# Notebook: a minibinder against a DUF6265 domain protein

Target, DUF6265 domain-containing protein from Brevundimonas (possibly one domain of it): MIAMIAAVLLASPSPGPQSAVDLRWMEGVWRACHPGRETVETWTHASEGLLFGHSTTRRGGRLTEWEQLRIIARGGVTLYQAMPNGRDAVDFMLVDQNPQGAVFENRENDWPNVIVYEREGDVMTATIRGLEGENEPVMTWAFEPGDQTSCD

Starting binder, a 92-residue minibinder: MKVNNFKLKIKEEEWNNLSELMAEILKKLGIKDREAVLTDEEYIEFVDFLEEKADRVWYKETPGHITIWYRVDGELYELEFIYGEEEEEEEQ

Computed backbone of the complex, before any changes:
């Protein structure tokens, strides 16, 4: 089990590296449609280094899961915090990014260990997975803008 | 609305060692082969039953493709669905 190099932190507050933690592309109301299942995830960009989010999942119209979410950058560390059903946070550290993509990791969590968001045009994909290879379970969502997409 | 025919594919190895849960689902839907075509309603019923009875279910979706894992009695199983207008990719 691994050393705690709390991942590679991109955390210089000097004029360069702070701007590399820009997650405004995640802001919006997003809907992922799957037959018999709908997930709506909302992100609000509150300020640099702070986004608030929440999601709901419905099956057959009934709410089956919900989650509160937060992304916060403090002291050179950026954390994705998942609070399933509003309970204790599970933290995933930002370990990689590009202009419209972000990878968050928690090597100590049982499952998942990795959260990936990527945006291409009007589609934002979210993926959660383990650390290990082929045939490991993966969960994905293909999110489209909620005001432009309807499930059924 | 778009009507999708969901083509179920169960790996031969798993077909030869079906979980009791999967055997029950297949019997309920009248499915007798490891490859079968389901309507939207049958797919939803399949997934609803799986979600209700399995210990956990995972979905990976790519264009026209859904991989499902489920765990039951400590064992992990995998299956896939192909849907939409991409049946030609199945022959590769």
């Amino acid at each position: 089990m691994i050393a705690m190099i709390a991942a590679v932190l991109l955390a210089s507050p000097s004029p360069g590296p702070q701007s590399a933690v820009d997650l405004r592309w995640m802001e919006g109301v997003w809907r992922a449609c799957h037959p018999g299942r709908e997930t709506v995830e909302t992100w609000t960009h509150a300020s640099e280094g702070l986004l608030f989010g929440h999601s709901t999942t419905r099956r057959g119209g009934r709410l089956t899961e919900w989650e509160q979410l937060r992304i916060i950058a403090r002291g050179g560390v950026t954390l994705y915090q998942a609070m399933p059903n509003g309970r204790d946070a599970v933290d995933f550290m930002l370990v990689d990014q590009n202009p419209q993509g972000a990878v968050f990791e928690n090597r100590e969590n049982d499952w998942p260990n990795v959260i990936v968001y990527e945006r291409e045009g009007d589609v934002m994909t979210a993926t959660i997975r383990g650390l290990e290879g082929e045939n490991e379970p993966v969960m994905t969502w293909a999110f489209e803008p909620g005001d432009q997409t309807s499930c059924d | 609305m778009k009507v999708n025919n969901f083509k179920l594919k169960i790996k031969e190895e798993e077909w030869n060692n079906l979980s009791e849960l999967m055997a029950e689902i297949l019997k309920k839907l009248g499915i007798k082969d490891r490859e079968a075509v389901l309507t939207d309603e049958e797919y939803i019923e399949f997934v609803d039953f799986l979600e209700e009875k399995a210990d956990r279910v995972w979905y990976k979706e790519t264009p026209g493709h859904i991989t499902i894992w489920y765990r039951v009695d400590g064992e992990l199983y995998e299956l896939e669905f192909i849907y939409g207008e991409e049946e030609e990719e199945e022959e590769q």

Every structure and every binding outcome below was computed, not measured, and none should be taken as an experimental result.

## Strands three and four of the binder

Round 1 paired Trp58 to Ile with Glu78 to Gln. With both mutations, this binder was predicted to grip the target far worse, and the starting design stayed the parent. Trp58, on the binder's third strand, had lain against the target's Trp111 and Pro137; Glu78 had no steady contact. The model could not place the variant reliably, so its contacts cannot be read. One possible reason is that Ile lacks the flat aromatic ring that suited Trp111 and Pro137.

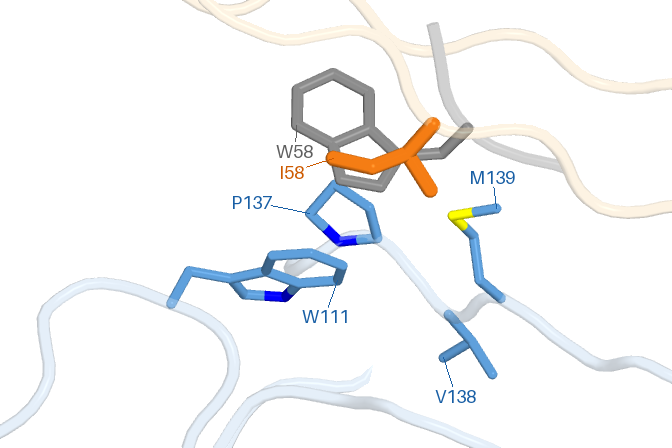
Close-up of Trp58 to Ile, with the old side chain gray, the new one orange, and the target's Trp111, Pro137, Val138 and Met139 blue. Only one of the repeated predictions is pictured each time, with dashes for its possible hydrogen bonds; the text goes by what most predictions agree on, which may be fewer bonds.

Round 2 combined Met1 to Phe, Glu51 to Lys, Tyr59 to Trp and Glu78 to Arg. The variant was predicted to bind the target less tightly than the parent, which was kept. On helix three, Glu51 had formed a salt bridge with the target's Arg59; Lys51 lost it and only grazed the target's Glu65. Trp59 still covered the target's Arg37 and Met139, with backbone hydrogen bonds to Val138 and Thr140, and Arg78 gained a hydrogen bond to Asn135. Phe1 made no steady contact. Putting a positive charge near Arg59 probably hurt, though four mutations moved together.

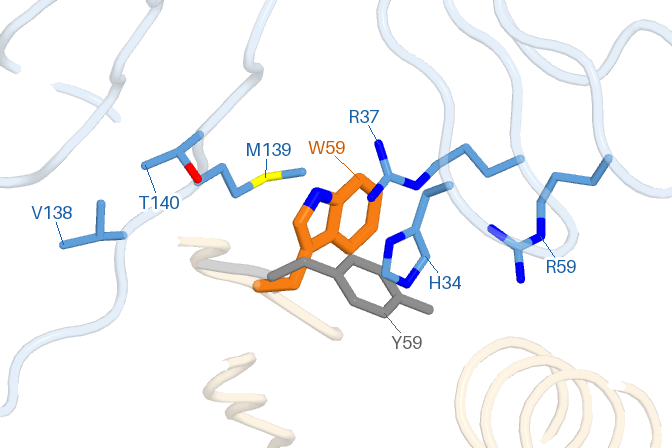
Close-up of Tyr59 to Trp, with the target's His34, Arg37, Arg59, Val138, Met139 and Thr140.

Round 3 tried Ile66 to Phe with Leu76 to Val. In this model, the pair appeared to leave the binder worse at binding the target, so the parent was unchanged. Ile66, on strand four, had packed against the target's His34; Phe66 kept that contact and added Pro35. On strand five, the shorter Val76 nearly lost Leu76's contact with Pro137. That loss may have outweighed the larger ring's gain, but the two effects were not separated.

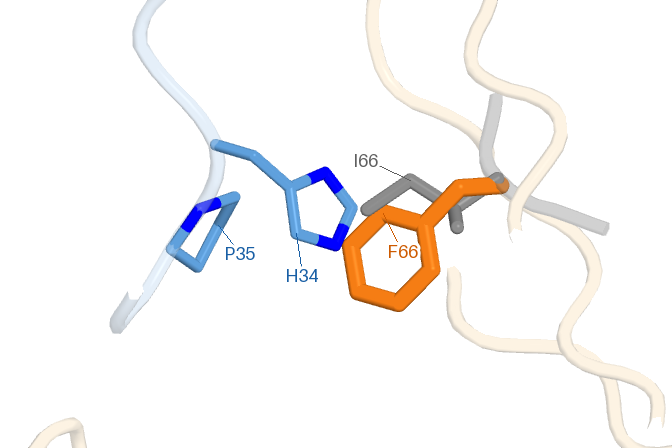
Close-up of Ile66 to Phe, with the target's His34 and Pro35.

## Tyr61, helix three and the N-terminus

Round 4 changed two neighbors on strand three, Glu61 to Tyr and Thr62 to Leu. In silico, the pair should raise affinity for the target by a large margin, and both mutations were carried forward. Glu61 had hydrogen-bonded to the target's His34. Tyr61 instead packed over His34, Pro35 and Arg37 and hydrogen-bonded to Arg37, while residue 61's backbone kept its bond to Thr140. Neither Thr62 nor Leu62 had a steady target contact. The broad, partly polar ring plausibly suited this mixed surface better than a carboxylate.

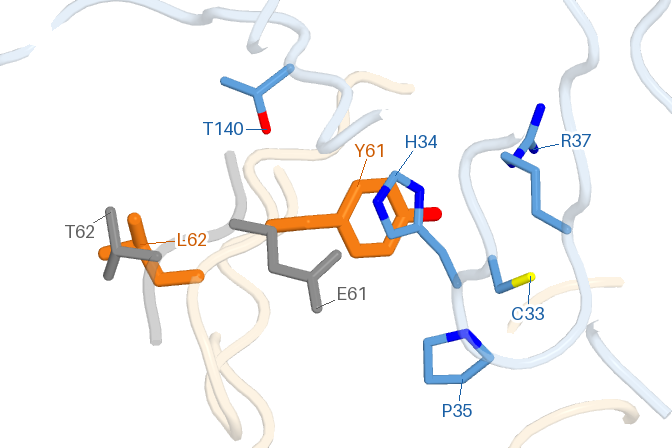
Close-up of Glu61 to Tyr and Thr62 to Leu, with the target's Cys33, His34, Pro35, Arg37 and Thr140.

Round 5 applied Asp40 to Tyr, Trp58 to Tyr, Glu87 to Asp and Glu88 to Ser to that new parent. With these four in place, predicted binding went up, and all were kept. On helix three, Asp40 had touched nothing steadily; Tyr40 packed on the target's Pro35 and hydrogen-bonded to the backbone of Gly36. Tyr58 held on to Trp111 and Pro137 but gave up Trp58's contacts with Val138 and Met139. Positions 87 and 88 stayed clear of the target. The new contacts at Tyr40 may explain the gain, but no variant isolated them.

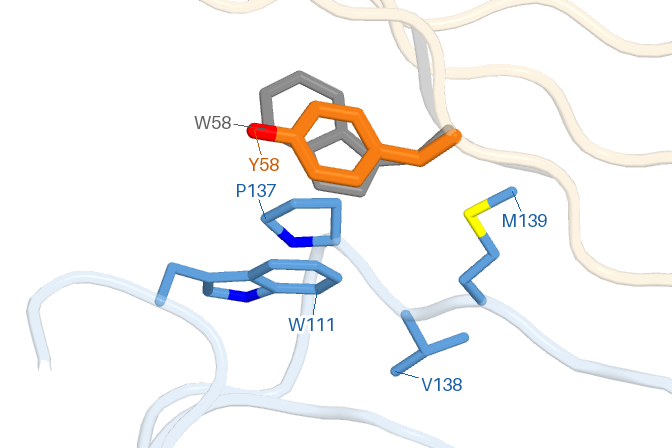
Close-up of Trp58 to Tyr, with the target's Trp111, Pro137, Val138 and Met139.

Round 6 introduced Phe6 to Ile and Lys60 to Gln. Both mutations on the binder: predicted binding up versus the parent, and both were carried forward. Phe6, on strand one, had packed on the target's Pro35, whereas Ile6 made no steady contact. Gln60, on strand three, kept Lys60's contact with Val138 but lost the one with Thr140. Elsewhere, Met1 gained backbone hydrogen bonds with His34 and Gly36, and Val3 settled on Pro35, while Tyr40 lost its contact with Pro35 and its hydrogen bond to Gly36. The N-terminal contacts may have more than repaid the losses.

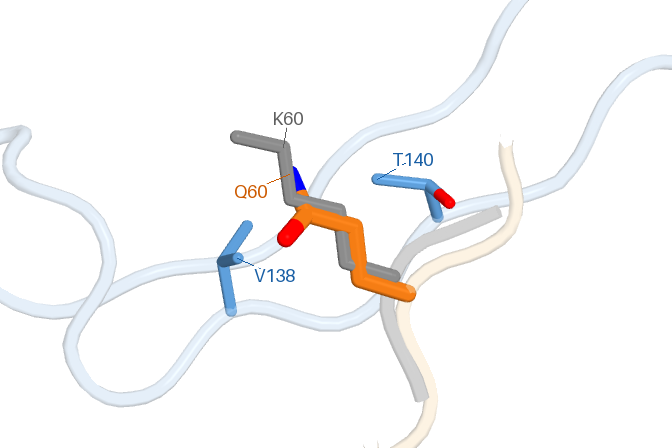
Close-up of Lys60 to Gln, with the target's Val138 and Thr140.

## The charged face of helix three and its strand neighbors

Round 7 joined Asp48 to Glu with Gln60 to Arg. With them, this binder was predicted to grip the target worse, and the parent stood. Asp48 had formed salt bridges with the target's Arg59 and Arg62; Glu48, with the same charge but a longer side chain, made only slight contact with either. Arg60 held Val138 and added Thr140, while Arg56 lost its hydrogen bond to the backbone of Trp111. Charge alone was apparently not enough at position 48; length may matter too.

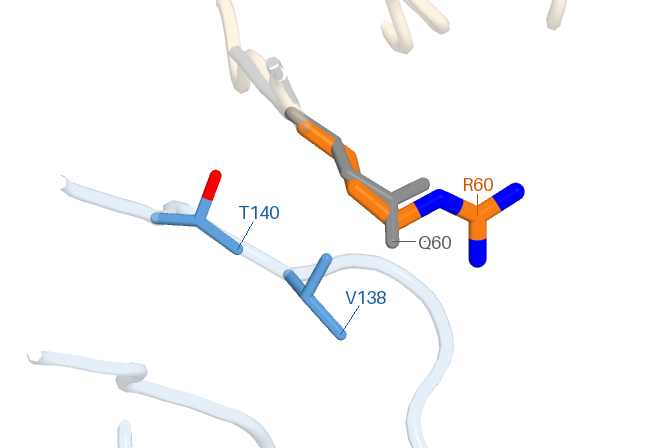
Close-up of Gln60 to Arg, with the target's Val138 and Thr140.

Round 8 tested Asp48 to Asn and Arg56 to Glu. The variant was predicted to bind the target far less tightly than the parent, which was retained. Asn48 kept a hydrogen bond to Arg59 but, being uncharged, could form no salt bridge. On strand three, Arg56 had packed on the target's Trp111 and hydrogen-bonded to its backbone; Glu56 made no steady contact. Glu51 also lost its salt bridge with Arg59. Weaker charge pairing with the target's arginines is a likely contributor, but the loss of Arg56 cannot be separated from it.

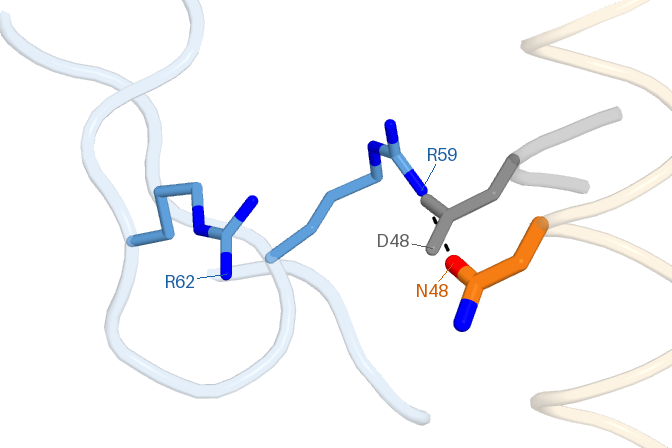
Close-up of Asp48 to Asn, with the target's Arg59 and Arg62.

Round 9 brought Glu51 to Leu and Arg71 to Ile. In this model, the two appeared to leave the binder far worse at binding the target, and neither was kept. Glu51 had bridged the target's Arg37 and Arg59; Leu51 still packed on Arg59 but had no charge to offer. Arg71, on strand four, had only brushed Pro137, and Ile71 did not reach the target steadily. The missing negative charge is the likelier cause, given how little Arg71 contributed.

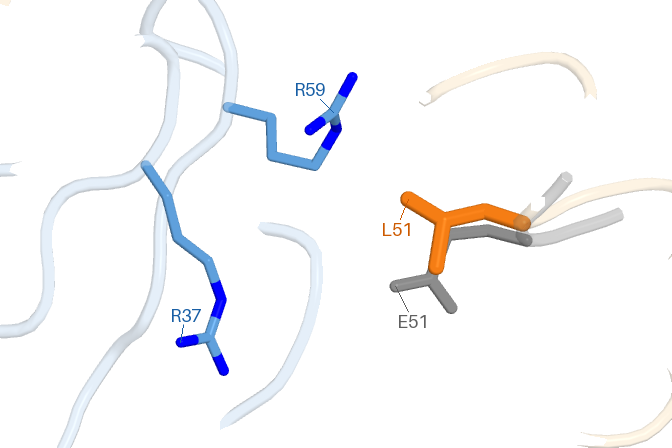
Close-up of Glu51 to Leu, with the target's Arg37 and Arg59.

Round 10 put lysine back with Gln60 to Lys, alongside Glu86 to Asn. In silico, the pair should leave affinity for the target about the same, and the parent was not replaced. Lys60 packed on the target's Val138 and regained Thr140, while position 86 had no steady contact before or after. Gln and Lys therefore looked nearly interchangeable here, which hints that Gln60 was not the main source of the gain in round 6.

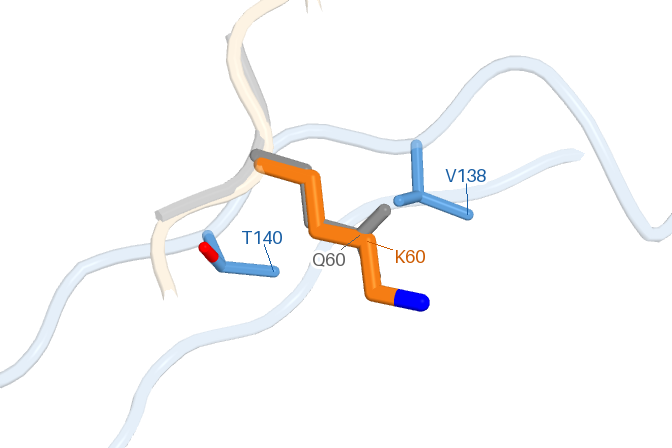
Close-up of Gln60 to Lys, with the target's Val138 and Thr140.

## The strand-three tyrosines and helix three beside them

Round 11 altered Tyr59 to Phe and Tyr61 to Glu. With both applied, predicted binding went down sharply, and the parent remained. Phe59 kept its packing on the target's Arg37 and its backbone hydrogen bond with Thr140. Glu61 formed a salt bridge with Arg37 and still touched His34, but lost Tyr61's contact with Pro35. A carboxylate is a poor partner for proline, which may be part of the reason; the effect of Phe59 stayed unresolved.

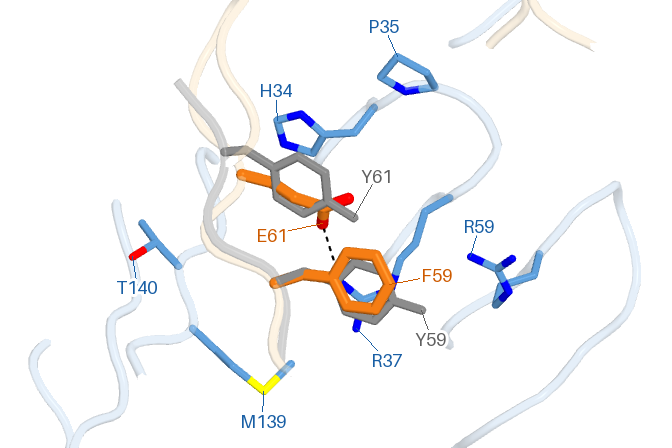
Close-up of Tyr61 to Glu and Tyr59 to Phe, with the target's His34, Pro35, Arg37, Arg59, Met139 and Thr140.

Round 12 made two changes on helix three, Tyr40 to Gln and Val47 to Pro. The pair on the binder: predicted binding far down versus the parent, which was kept. Tyr40 had packed on the target's Gly36 and Val47 on Arg59; their replacements made only marginal contact. Met1 also lost its backbone hydrogen bonds with His34 and Gly36. Proline generally fits poorly inside a helix, so Pro47 may have disturbed more than its own contact.

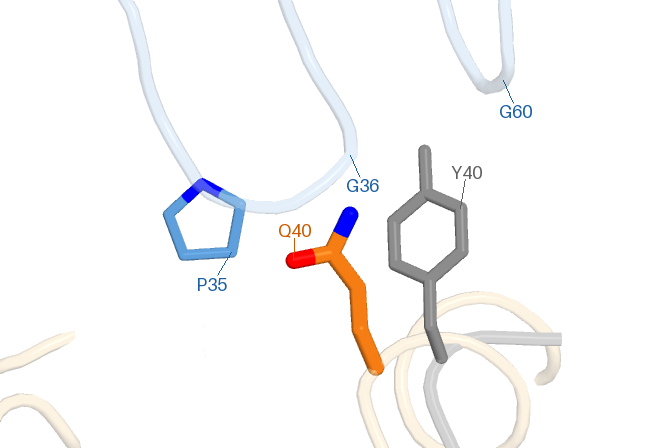
Close-up of Tyr40 to Gln, with the target's Pro35, Gly36 and Gly60.

## Arg56 and the surfaces around it

Round 13 stacked Ile44 to Thr, Arg56 to Leu, Tyr59 to Phe and Gln60 to Trp. With all four, this binder was predicted to grip the target far worse, and the parent was unchanged. Ile44 had packed on the target's Gly36 and Gly60, Arg56 on Trp111, Tyr59 on Arg37 and Gln60 on Val138. The variant had no dependable modelled placement, so the contacts cannot say which change mattered most.

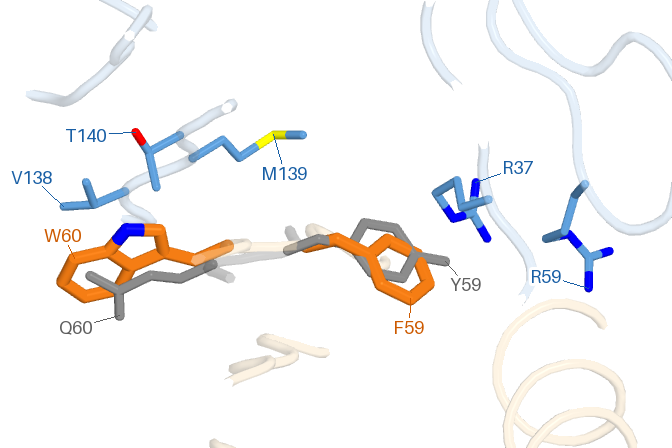
Close-up of Tyr59 to Phe and Gln60 to Trp, with the target's Arg37, Arg59, Val138, Met139 and Thr140.

Round 14 paired Arg56 to Leu with Tyr61 to Arg. The variant was predicted to bind the target far less tightly than the parent, and neither mutation was adopted. Leu56 could not replace the side-chain hydrogen bond from Arg56 to the backbone of Trp111. Arg61 took the place of a tyrosine that had covered His34, Pro35 and Arg37. Again the pose was unreliable, but a positive charge facing Arg37 would be expected to repel it.

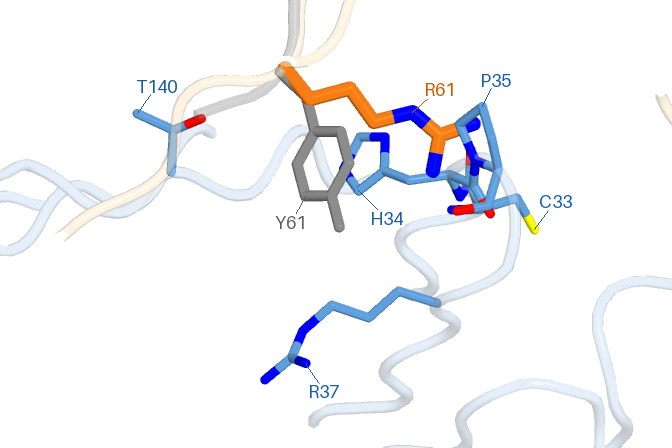
Close-up of Tyr61 to Arg, laid onto the earlier design's pose, with the target's Cys33, His34, Pro35, Arg37 and Thr140.

Round 15 used Met1 to Glu and Arg56 to Ile. In this model, the two appeared to leave the binder far worse at binding the target, and the parent was retained. Met1 had packed on the target's His34 and Pro35 besides its backbone hydrogen bonds. No trustworthy pose emerged for the variant. Ile56, like Leu56, has no polar group to hydrogen-bond with Trp111's backbone, one plausible reason for the drop.

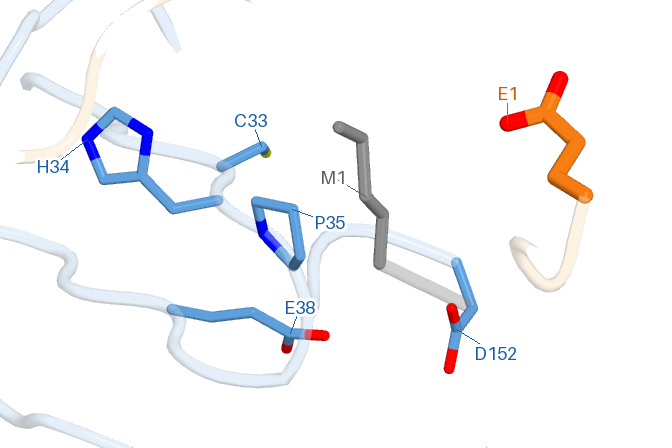
Close-up of Met1 to Glu, laid onto the earlier design's pose, with the target's Cys33, His34, Pro35, Glu38 and Asp152.

## The assembled interface

The best design overall was the parent set in round 6, predicted to bind far better than the start. It carries Phe6 to Ile, Asp40 to Tyr, Trp58 to Tyr, Lys60 to Gln, Glu61 to Tyr, Thr62 to Leu, Glu87 to Asp and Glu88 to Ser: MKVNNIKLKIKEEEWNNLSELMAEILKKLGIKDREAVLTYEEYIEFVDFLEEKADRVYYQYLPGHITIWYRVDGELYELEFIYGEEDSEEEQ

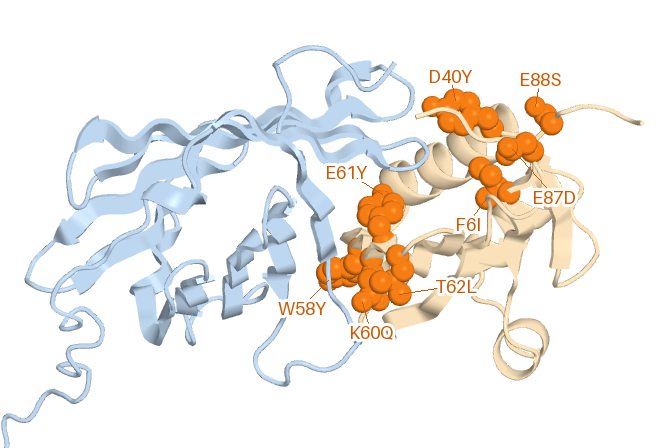
The whole complex, target pale blue and binder pale orange, with the side chains that differ from the start as orange spheres.

## What this target wants from a binder

The predictions favor acids on helix three facing the target's Arg37, Arg59 and Arg62. Asp48 and Glu51 filled that role, and every replacement tried at either position came with weaker predicted binding, even Glu for Asp48. Lysine or a neutral side chain is best avoided there.

On strand three, they favor tyrosine at 61, over His34, Pro35 and Arg37; Glu and Arg both fared badly in combination. Position 58 seems to want an aromatic ring against Trp111 and Pro137, and Tyr served there. Arg56 looks worth keeping for Trp111, since Glu, Leu and Ile all accompanied large predicted losses, though never alone. Tyr59 is the cautious choice, its hydroxyl untested in isolation. Position 60 tolerates Gln or Lys.

Around Pro35 and Gly36, the predictions favor Tyr40, Ile44 and an N-terminus free to pair through its backbone. Proline at 47 is best avoided. Because mutations nearly always came in groups, single changes at 40, 56 and 59 would teach the most next.